# Substitutions in a minibinder against a Cytobacillus helix-turn-helix protein

The target is a helix-turn-helix domain-containing protein from Cytobacillus.

Target sequence: MQKESYQRHEGTHLPFNRLLKQARQGDKCAMESILFLFDDEIQHLSSFLRIPREEAVQSLRTELIGLVKNA

Starting minibinder: MSKKEVEKEVEKVKKLLNKLKKKFEEKKKKGPSQQEIFKLQLSIIFIKMKIFELASRPGSPSAKKLLEEISKQLEILKKKVKKLN

Predicted starting complex, target first:
Amino acid sequence: MQKESYQRHEGTHLPFNRLLKQARQGDKCAMESILFLFDDEIQHLSSFLRIPREEAVQSLRTELIGLVKNA
Amino acid sequence: MSKKEVEKEVEKVKKLLNKLKKKFEEKKKKGPSQQEIFKLQLSIIFIKMKIFELASRPGSPSAKKLLEEISKQLEILKKKVKKLN
């Protein structure tokens, strides 16, 4: 079984502080890695909102991006 | 959603807030990681979304007052969590 599909999240093994710094500098892969690290939490929280699941997930992802950029 | 259902959902949000306050105190004692601080902040955002959702629905005066109290407590918690950054 190959790990090539894993590569778009390759930064998830890096320390979170390093991912955060890279994402603030505009590194799209670092931002995607952070979104991936929080995906289970986002999916879980989204299930408790009474709006379409896709809208809830996207709203929480957008808020997380904002937290990264303003932290 | 009926007024009775709104009241039940408001009580659930109060319980979620209390759980989050407890989690904050536990993590504060141990010095939370930056990732844990982000998770607390995301949970605060989620509760705010629930408050807005419920505030937009017809509800009893007591449910509206409880939502206002929850919102005030949430803002206090938000400020405390921000100080951990």
């Amino acid at each position: 079984m190959q790990k090539e599909s894993y590569q778009r999240h390759e930064g998830t093994h890096l320390p979170f502080n390093r991912l955060l710094k890279q994402a603030r500098q505009g590194d799209k892969c670092a931002m995607e890695s952070i979104l991936f690290l929080f995906d289970d939490e986002i999916q879980h929280l989204s299930s408790f909102l009474r709006i379409p699941r896709e809208e809830a997930v996207q709203s929480l992802r957008t808020e997380l991006i904002g937290l990264v950029k303003n932290a | 959603m009926s007024k009775k259902e709104v009241e039940k959902e408001v009580e659930k949000v109060k319980k979620l807030l209390n759980k989050l306050k407890k989690k904050f105190e536990e993590k504060k004692k141990k010095g939370p990681s930056q990732q844990e601080i982000f998770k607390l902040q995301l949970s605060i955002i989620f509760i705010k979304m629930k408050i807005f959702e419920l505030a937009s629905r017809p509800g009893s005066p007591s449910a509206k007052k409880l939502l206002e109290e929850i919102s005030k407590q949430l803002e206090i918690l938000k400020k405390k969590v921000k100080k951990l950054n």

All structures and binding effects described here are computed rather than measured.

## 1. Positions 35 and 46

The first mutant changes binder glutamine 35 to serine and phenylalanine 46 to tryptophan, and predicted affinity decreases sharply. Originally, Gln35 rests against target Phe16 and Phe38, while Phe46, also on the binder's second helix, meets target Leu45, Phe48 and Leu49. The mutant cannot be placed reliably, so crowding by tryptophan is only a guess. The starting sequence remains the working design.

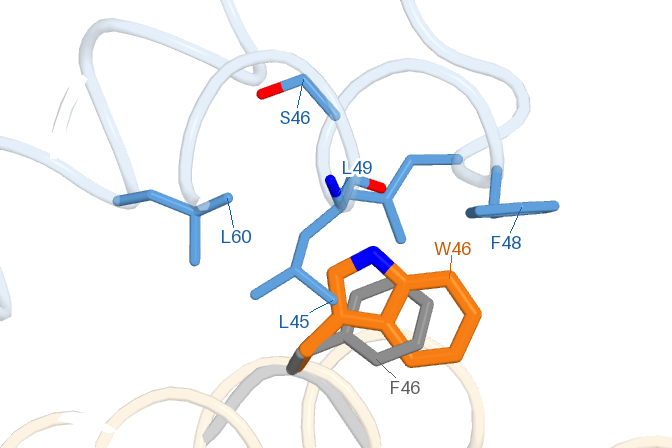
Phenylalanine 46 to tryptophan, overlaid on the earlier pose near target Leu45, Phe48 and Leu49, with the old side chain gray, the new orange and target residues blue. These views use one predicted model apiece and draw its polar contacts as dashes; some don't hold up in repeat predictions, and the text doesn't count them.

## 2. Positions 49 and 53

Changing methionine 49 to leucine and glutamate 53 to lysine is predicted to impair binding. Binder Met49 reaches target Leu49, Ser59 and Leu60, whereas leucine only grazes Leu60. Binder Glu53 hydrogen-bonds to the backbone of target Arg50; lysine loses this and just brushes target Ile51. Shorter reach and reversed charge may both contribute.

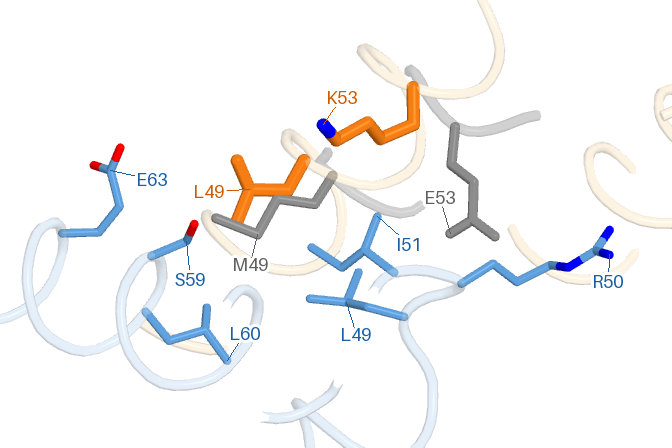
Methionine 49 to leucine and glutamate 53 to lysine, beside target Leu49, Arg50 and Leu60.

## 3. Positions 46 and 50

With phenylalanine 46 to histidine and lysine 50 to leucine, the design is expected to be a much weaker binder. Binder Lys50 lies against target Leu49 and hydrogen-bonds to the backbone of target Phe48. No dependable arrangement emerges for the mutant, but a leucine side chain cannot donate that bond, and histidine may be too polar for Phe46's hydrophobic surroundings.

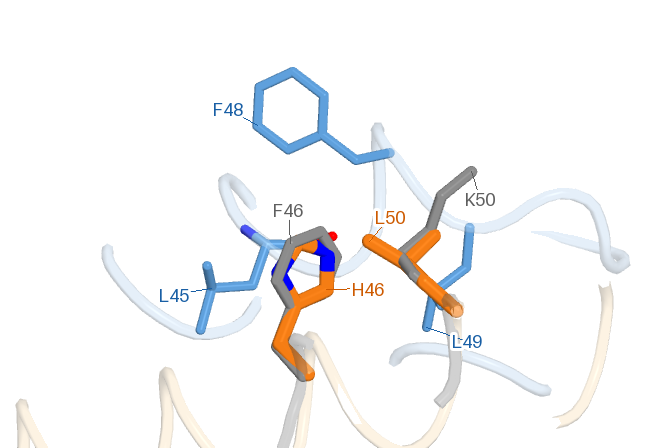
Phenylalanine 46 to histidine and lysine 50 to leucine, near target Leu45, Phe48 and Leu49.

## 4. Positions 34 and 38

Next come glutamine 34 to valine and phenylalanine 38 to methionine, and this mutant is predicted to bind far worse. Binder Gln34 touches target Phe16, while binder Phe38 nestles among target Phe16, Leu20, Phe38, Leu64, Leu67, Val68 and Ala71. Flexible methionine may fill that hydrophobic pocket less well than a ring, although the mutant's placement is too uncertain to tell.

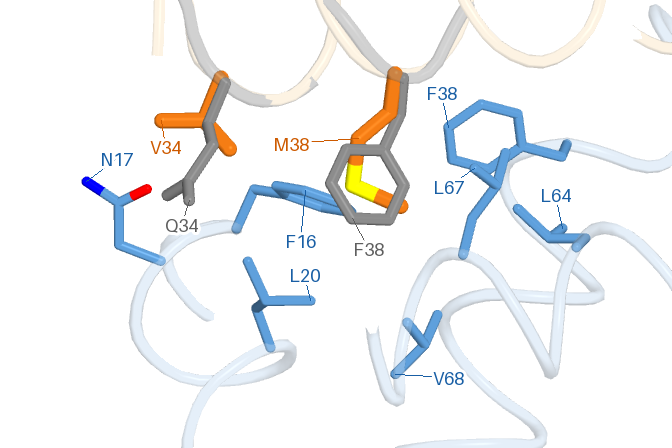
Phenylalanine 38 to methionine and glutamine 34 to valine, with target Phe16, Leu20 and Leu67.

## 5. Positions 38 and 39

Phenylalanine 38 to asparagine, paired with lysine 39 to alanine, greatly decreases predicted affinity. Asparagine offers a polar amide to a hydrophobic pocket, and alanine removes the binder lysine lying along target Phe38 and the oppositely charged Glu41. Either could be costly, but again there is no trustworthy complex to inspect.

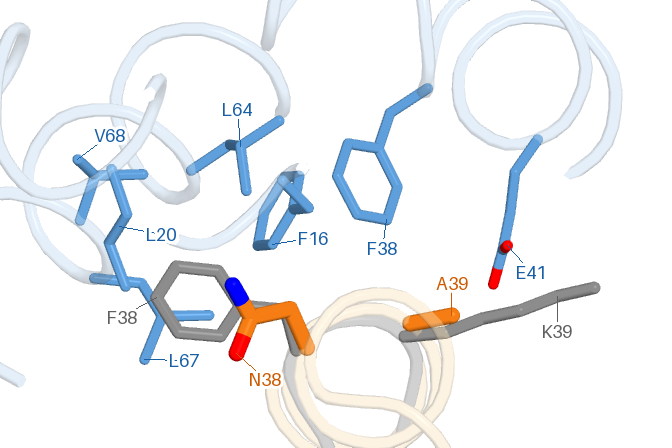
Phenylalanine 38 to asparagine and lysine 39 to alanine, near target Phe16, Phe38 and Glu41.

## 6. Positions 35 and 43

This mutant changes glutamine 35 to methionine and serine 43 to alanine, and predicted affinity increases sharply. Binder Met35 keeps glutamine's contacts with target Phe16 and Phe38 and adds target Leu37. Binder Ala43 gives up serine's faint touch on target Glu41, and binder Met49 leaves target Ser59. A long nonpolar chain plausibly suits the patch facing position 35 better than an amide, though neither substitution is tested alone. Both enter the working design.

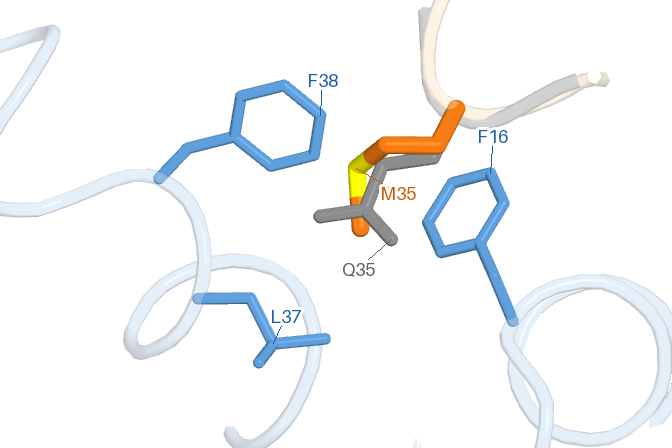
Glutamine 35 to methionine, beside target Phe16, Leu37 and Phe38.

## 7. Positions 1 and 35

Combining methionine 1 to glutamate with methionine 35 to isoleucine is predicted to impair binding severely. Binder Ile35 retains target Phe16 but loses Leu37 and Phe38, perhaps because it is shorter and branched. At the binder's terminus, Glu1 lacks methionine's contact with target Arg50. The binder also shifts and loses its Glu53 hydrogen bond, so the cause may be shared.

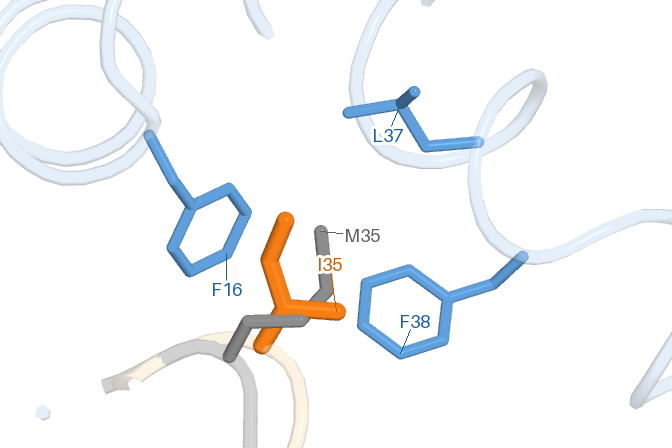
Methionine 35 to isoleucine, beside target Phe16, Leu37 and Phe38.

## 8. Positions 9 and 35

With glutamate 9 to arginine and methionine 35 to alanine, the mutant is predicted to bind much worse. Binder Ala35 reaches only target Phe16, again suggesting that length matters here. On the first helix, where Glu9 has no stable partner, Arg9 brings its positive charge against target Arg50, which may repel it. Binder Met1 also loses contact with that arginine.

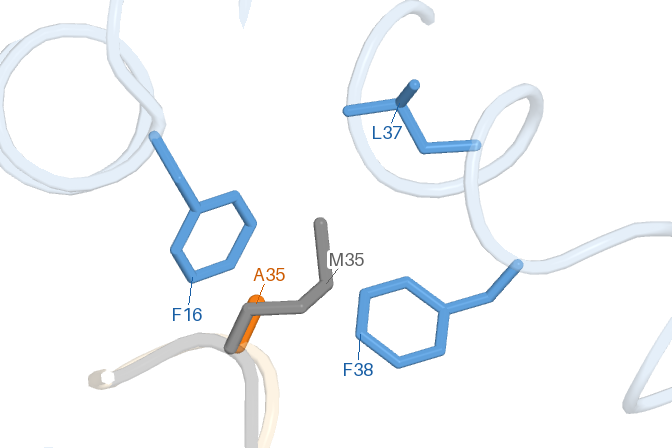
Methionine 35 to alanine, beside target Phe16, Leu37 and Phe38.

## 9. Positions 38 and 46

Changing phenylalanine 38 to leucine and phenylalanine 46 to tyrosine brings a large decrease in predicted affinity. Binder Leu38 still meets target Phe16 and Phe38 but misses the rest of the pocket. Binder Tyr46 keeps the same neighbours as phenylalanine. An underfilled pocket seems the likelier explanation, though tyrosine's hydroxyl could also be costly among nonpolar residues.

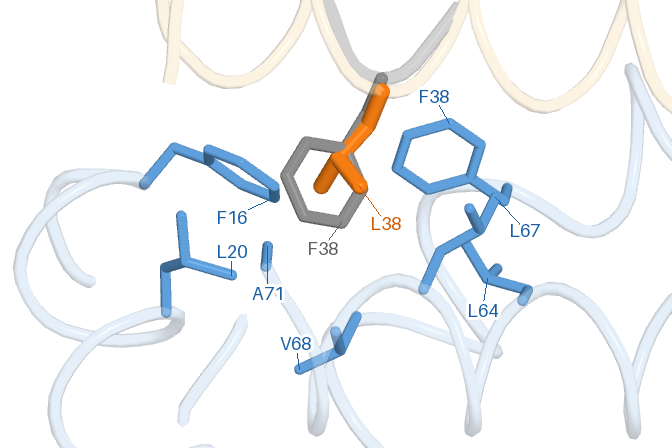
Phenylalanine 38 to leucine, among target Phe16, Leu20, Phe38, Leu64 and Leu67.

## 10. Positions 45 and 53

Isoleucine 45 to leucine and glutamate 53 to aspartate together leave predicted affinity about unchanged. The binder nevertheless sits differently. Its residue 45 moves from target Glu63 and Leu67 to Phe38 and Glu41, while residue 53 leaves target Arg50 for Pro15, Phe16 and Asn17, hydrogen-bonding to the last. The new contacts may offset those lost. Neither substitution is kept.

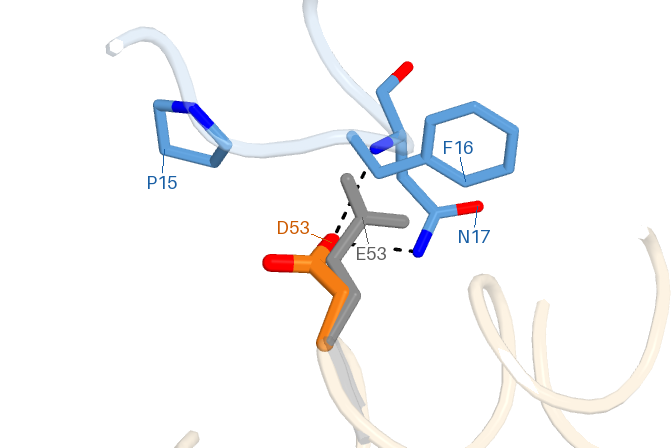
Glutamate 53 to aspartate near target Pro15, Phe16 and Asn17, with the old binder overlaid on the new pose.

## 11. Positions 38 and 42

A mutant carrying phenylalanine 38 to tyrosine and leucine 42 to lysine is expected to be a far weaker binder. In its altered pose, binder Tyr38 lies outside the pocket against target Leu49, Ser59 and Leu60, hydrogen-bonding to the serine. Binder residue 42 trades target Leu45 for Glu63. The hydrophobic centre of the site probably accommodates the hydroxyl, the charge or both poorly.

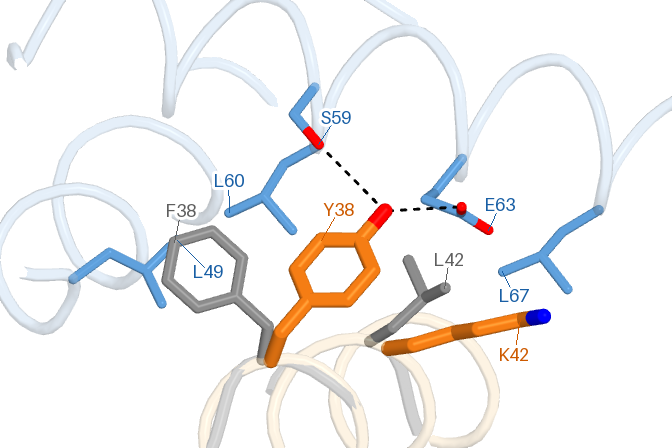
Phenylalanine 38 to tyrosine and leucine 42 to lysine near target Ser59, Leu60 and Glu63, with the old binder overlaid on the new pose.

## 12. Positions 42 and 53

After leucine 42 to isoleucine and glutamate 53 to leucine, predicted affinity decreases steeply. Binder Ile42 contacts target Phe38 and Leu64 instead of Leu45. Binder Leu53 exchanges the hydrogen bond to target Arg50 for packing against target Leu49 and Ile51, and binder Met49 regains target Ser59. These contacts do not readily explain so large a drop; the missing bond or isoleucine's branching may matter.

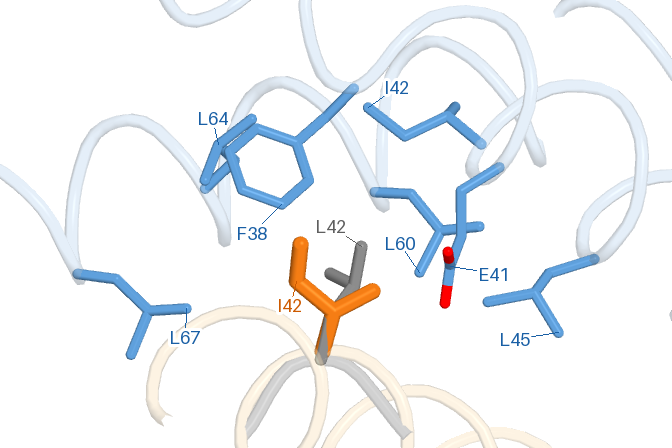
Leucine 42 to isoleucine, among target Phe38, Leu45 and Leu64.

## 13. Positions 34 and 46

Changing glutamine 34 to methionine and phenylalanine 46 to valine is predicted to improve binding. Binder Met34 still touches target Phe16, now with a nonpolar chain. Binder Val46 keeps target Leu45 and Leu49 and trades Phe48 for Leu60.

Elsewhere, binder Leu16 picks up target Phe48, binder Lys39 gains target Glu41, and binder Leu42 leaves target Leu45 to lie against Phe38, Leu64 and Leu67. Binder Glu53 loses its hydrogen bond. The smaller valine may let the helices settle more snugly, but its effect cannot be separated from methionine's. Both substitutions join the working design.

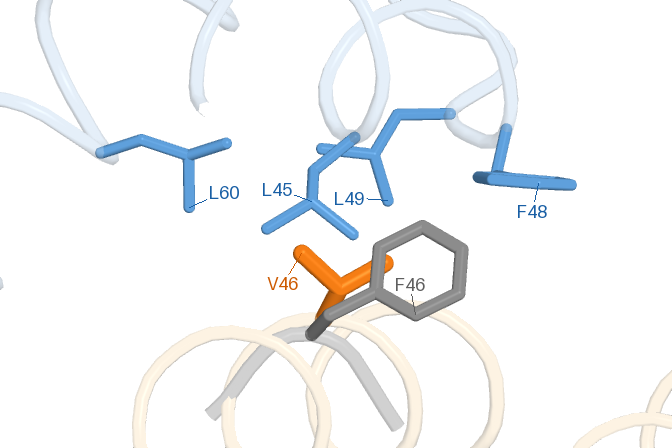
Phenylalanine 46 to valine, among target Leu45, Phe48, Leu49 and Leu60.

## 14. Positions 16 and 42

With leucine 16 to phenylalanine and leucine 42 to glutamine, the design is predicted to bind far worse. Binder Phe16 keeps target Phe48 and adds Leu45, but binder Gln42 holds only target Leu64. Binder Val13 and Val46 gain target Phe48, while binder Met49 and Glu53 lose target Leu60 and Arg50, respectively. The cost of an amide among hydrophobic residues may outweigh the added packing.

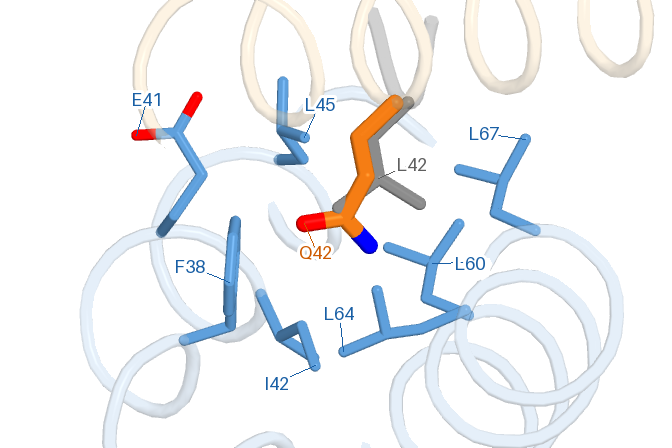
Leucine 42 to glutamine, among target Phe38, Leu64 and Leu67.

## 15. Positions 39 and 42

Lysine 39 to glutamate, together with leucine 42 to valine, is predicted to impair binding greatly. Binder Glu39 still touches target Phe38 but places a negative charge near target Glu41. Binder Val42 loses target Leu64 and Leu67, and binder Val46 loses target Leu49. Repulsion and looser packing plausibly outweigh the return of binder Glu53's hydrogen bond.

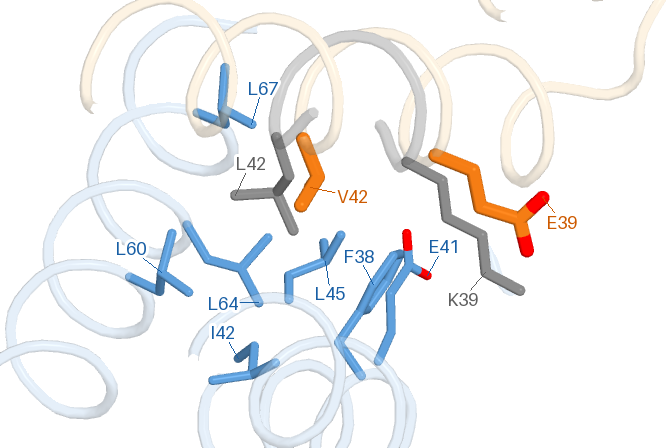
Leucine 42 to valine and lysine 39 to glutamate, near target Phe38, Glu41, Leu64 and Leu67.

## 16. Positions 42 and 53

Pairing leucine 42 to valine with glutamate 53 to aspartate is expected to give a much weaker binder. Binder Val42 again reaches only target Phe38, and the shorter Asp53 loses target Arg50. Binder Lys39 and Val46 also part from target Glu41 and Leu49, respectively. Valine's recurring loss of contacts suggests it is too small for position 42, though it is never tested alone.

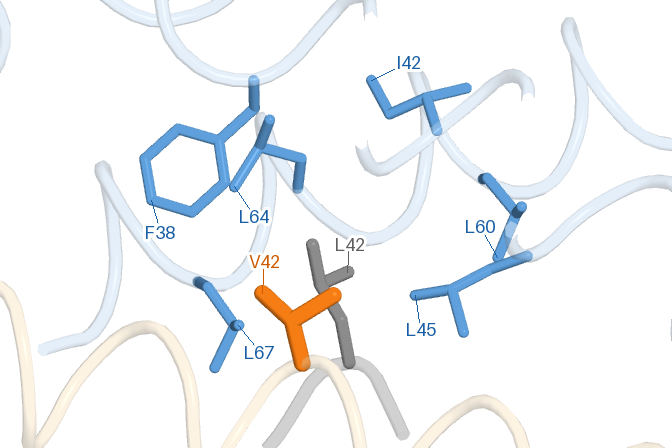
Leucine 42 to valine, among target Phe38, Leu64 and Leu67.

## The final design and what the target wants

The best design is mutant 13, predicted to bind far better than the start. It carries glutamine 34 to methionine, glutamine 35 to methionine, serine 43 to alanine and phenylalanine 46 to valine.

Final sequence: MSKKEVEKEVEKVKKLLNKLKKKFEEKKKKGPSMMEIFKLQLAIIVIKMKIFELASRPGSPSAKKLLEEISKQLEILKKKVKKLN

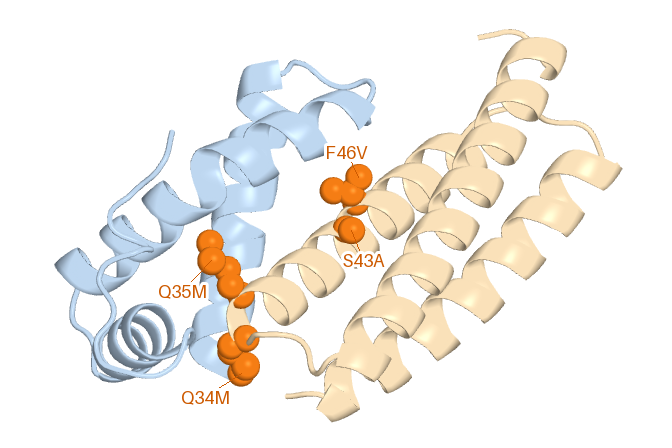
The final complex, with the target pale blue, the binder pale orange and side chains that differ from the start as orange spheres.

The predictions favor a hydrophobic face on the binder's second helix, although paired substitutions make each preference an inference. At its centre, they favor phenylalanine at 38 for the pocket between target Phe16 and Leu67, leucine at 42, and a long nonpolar methionine at 35 that reaches target Leu37. Methionine at 34 and compact valine at 46 are favored together, with binder Leu16 covering target Phe48.

Around that core, the predictions favor retaining binder Met49 against target Leu60, Lys39 beside target Glu41, Lys50 at the backbone of target Phe48, and Glu53 by target Arg50. They disfavor shorter chains at binder position 35, smaller or more polar residues at 38 and 42, tryptophan or polar rings at 46, and like charges near target Glu41 or Arg50.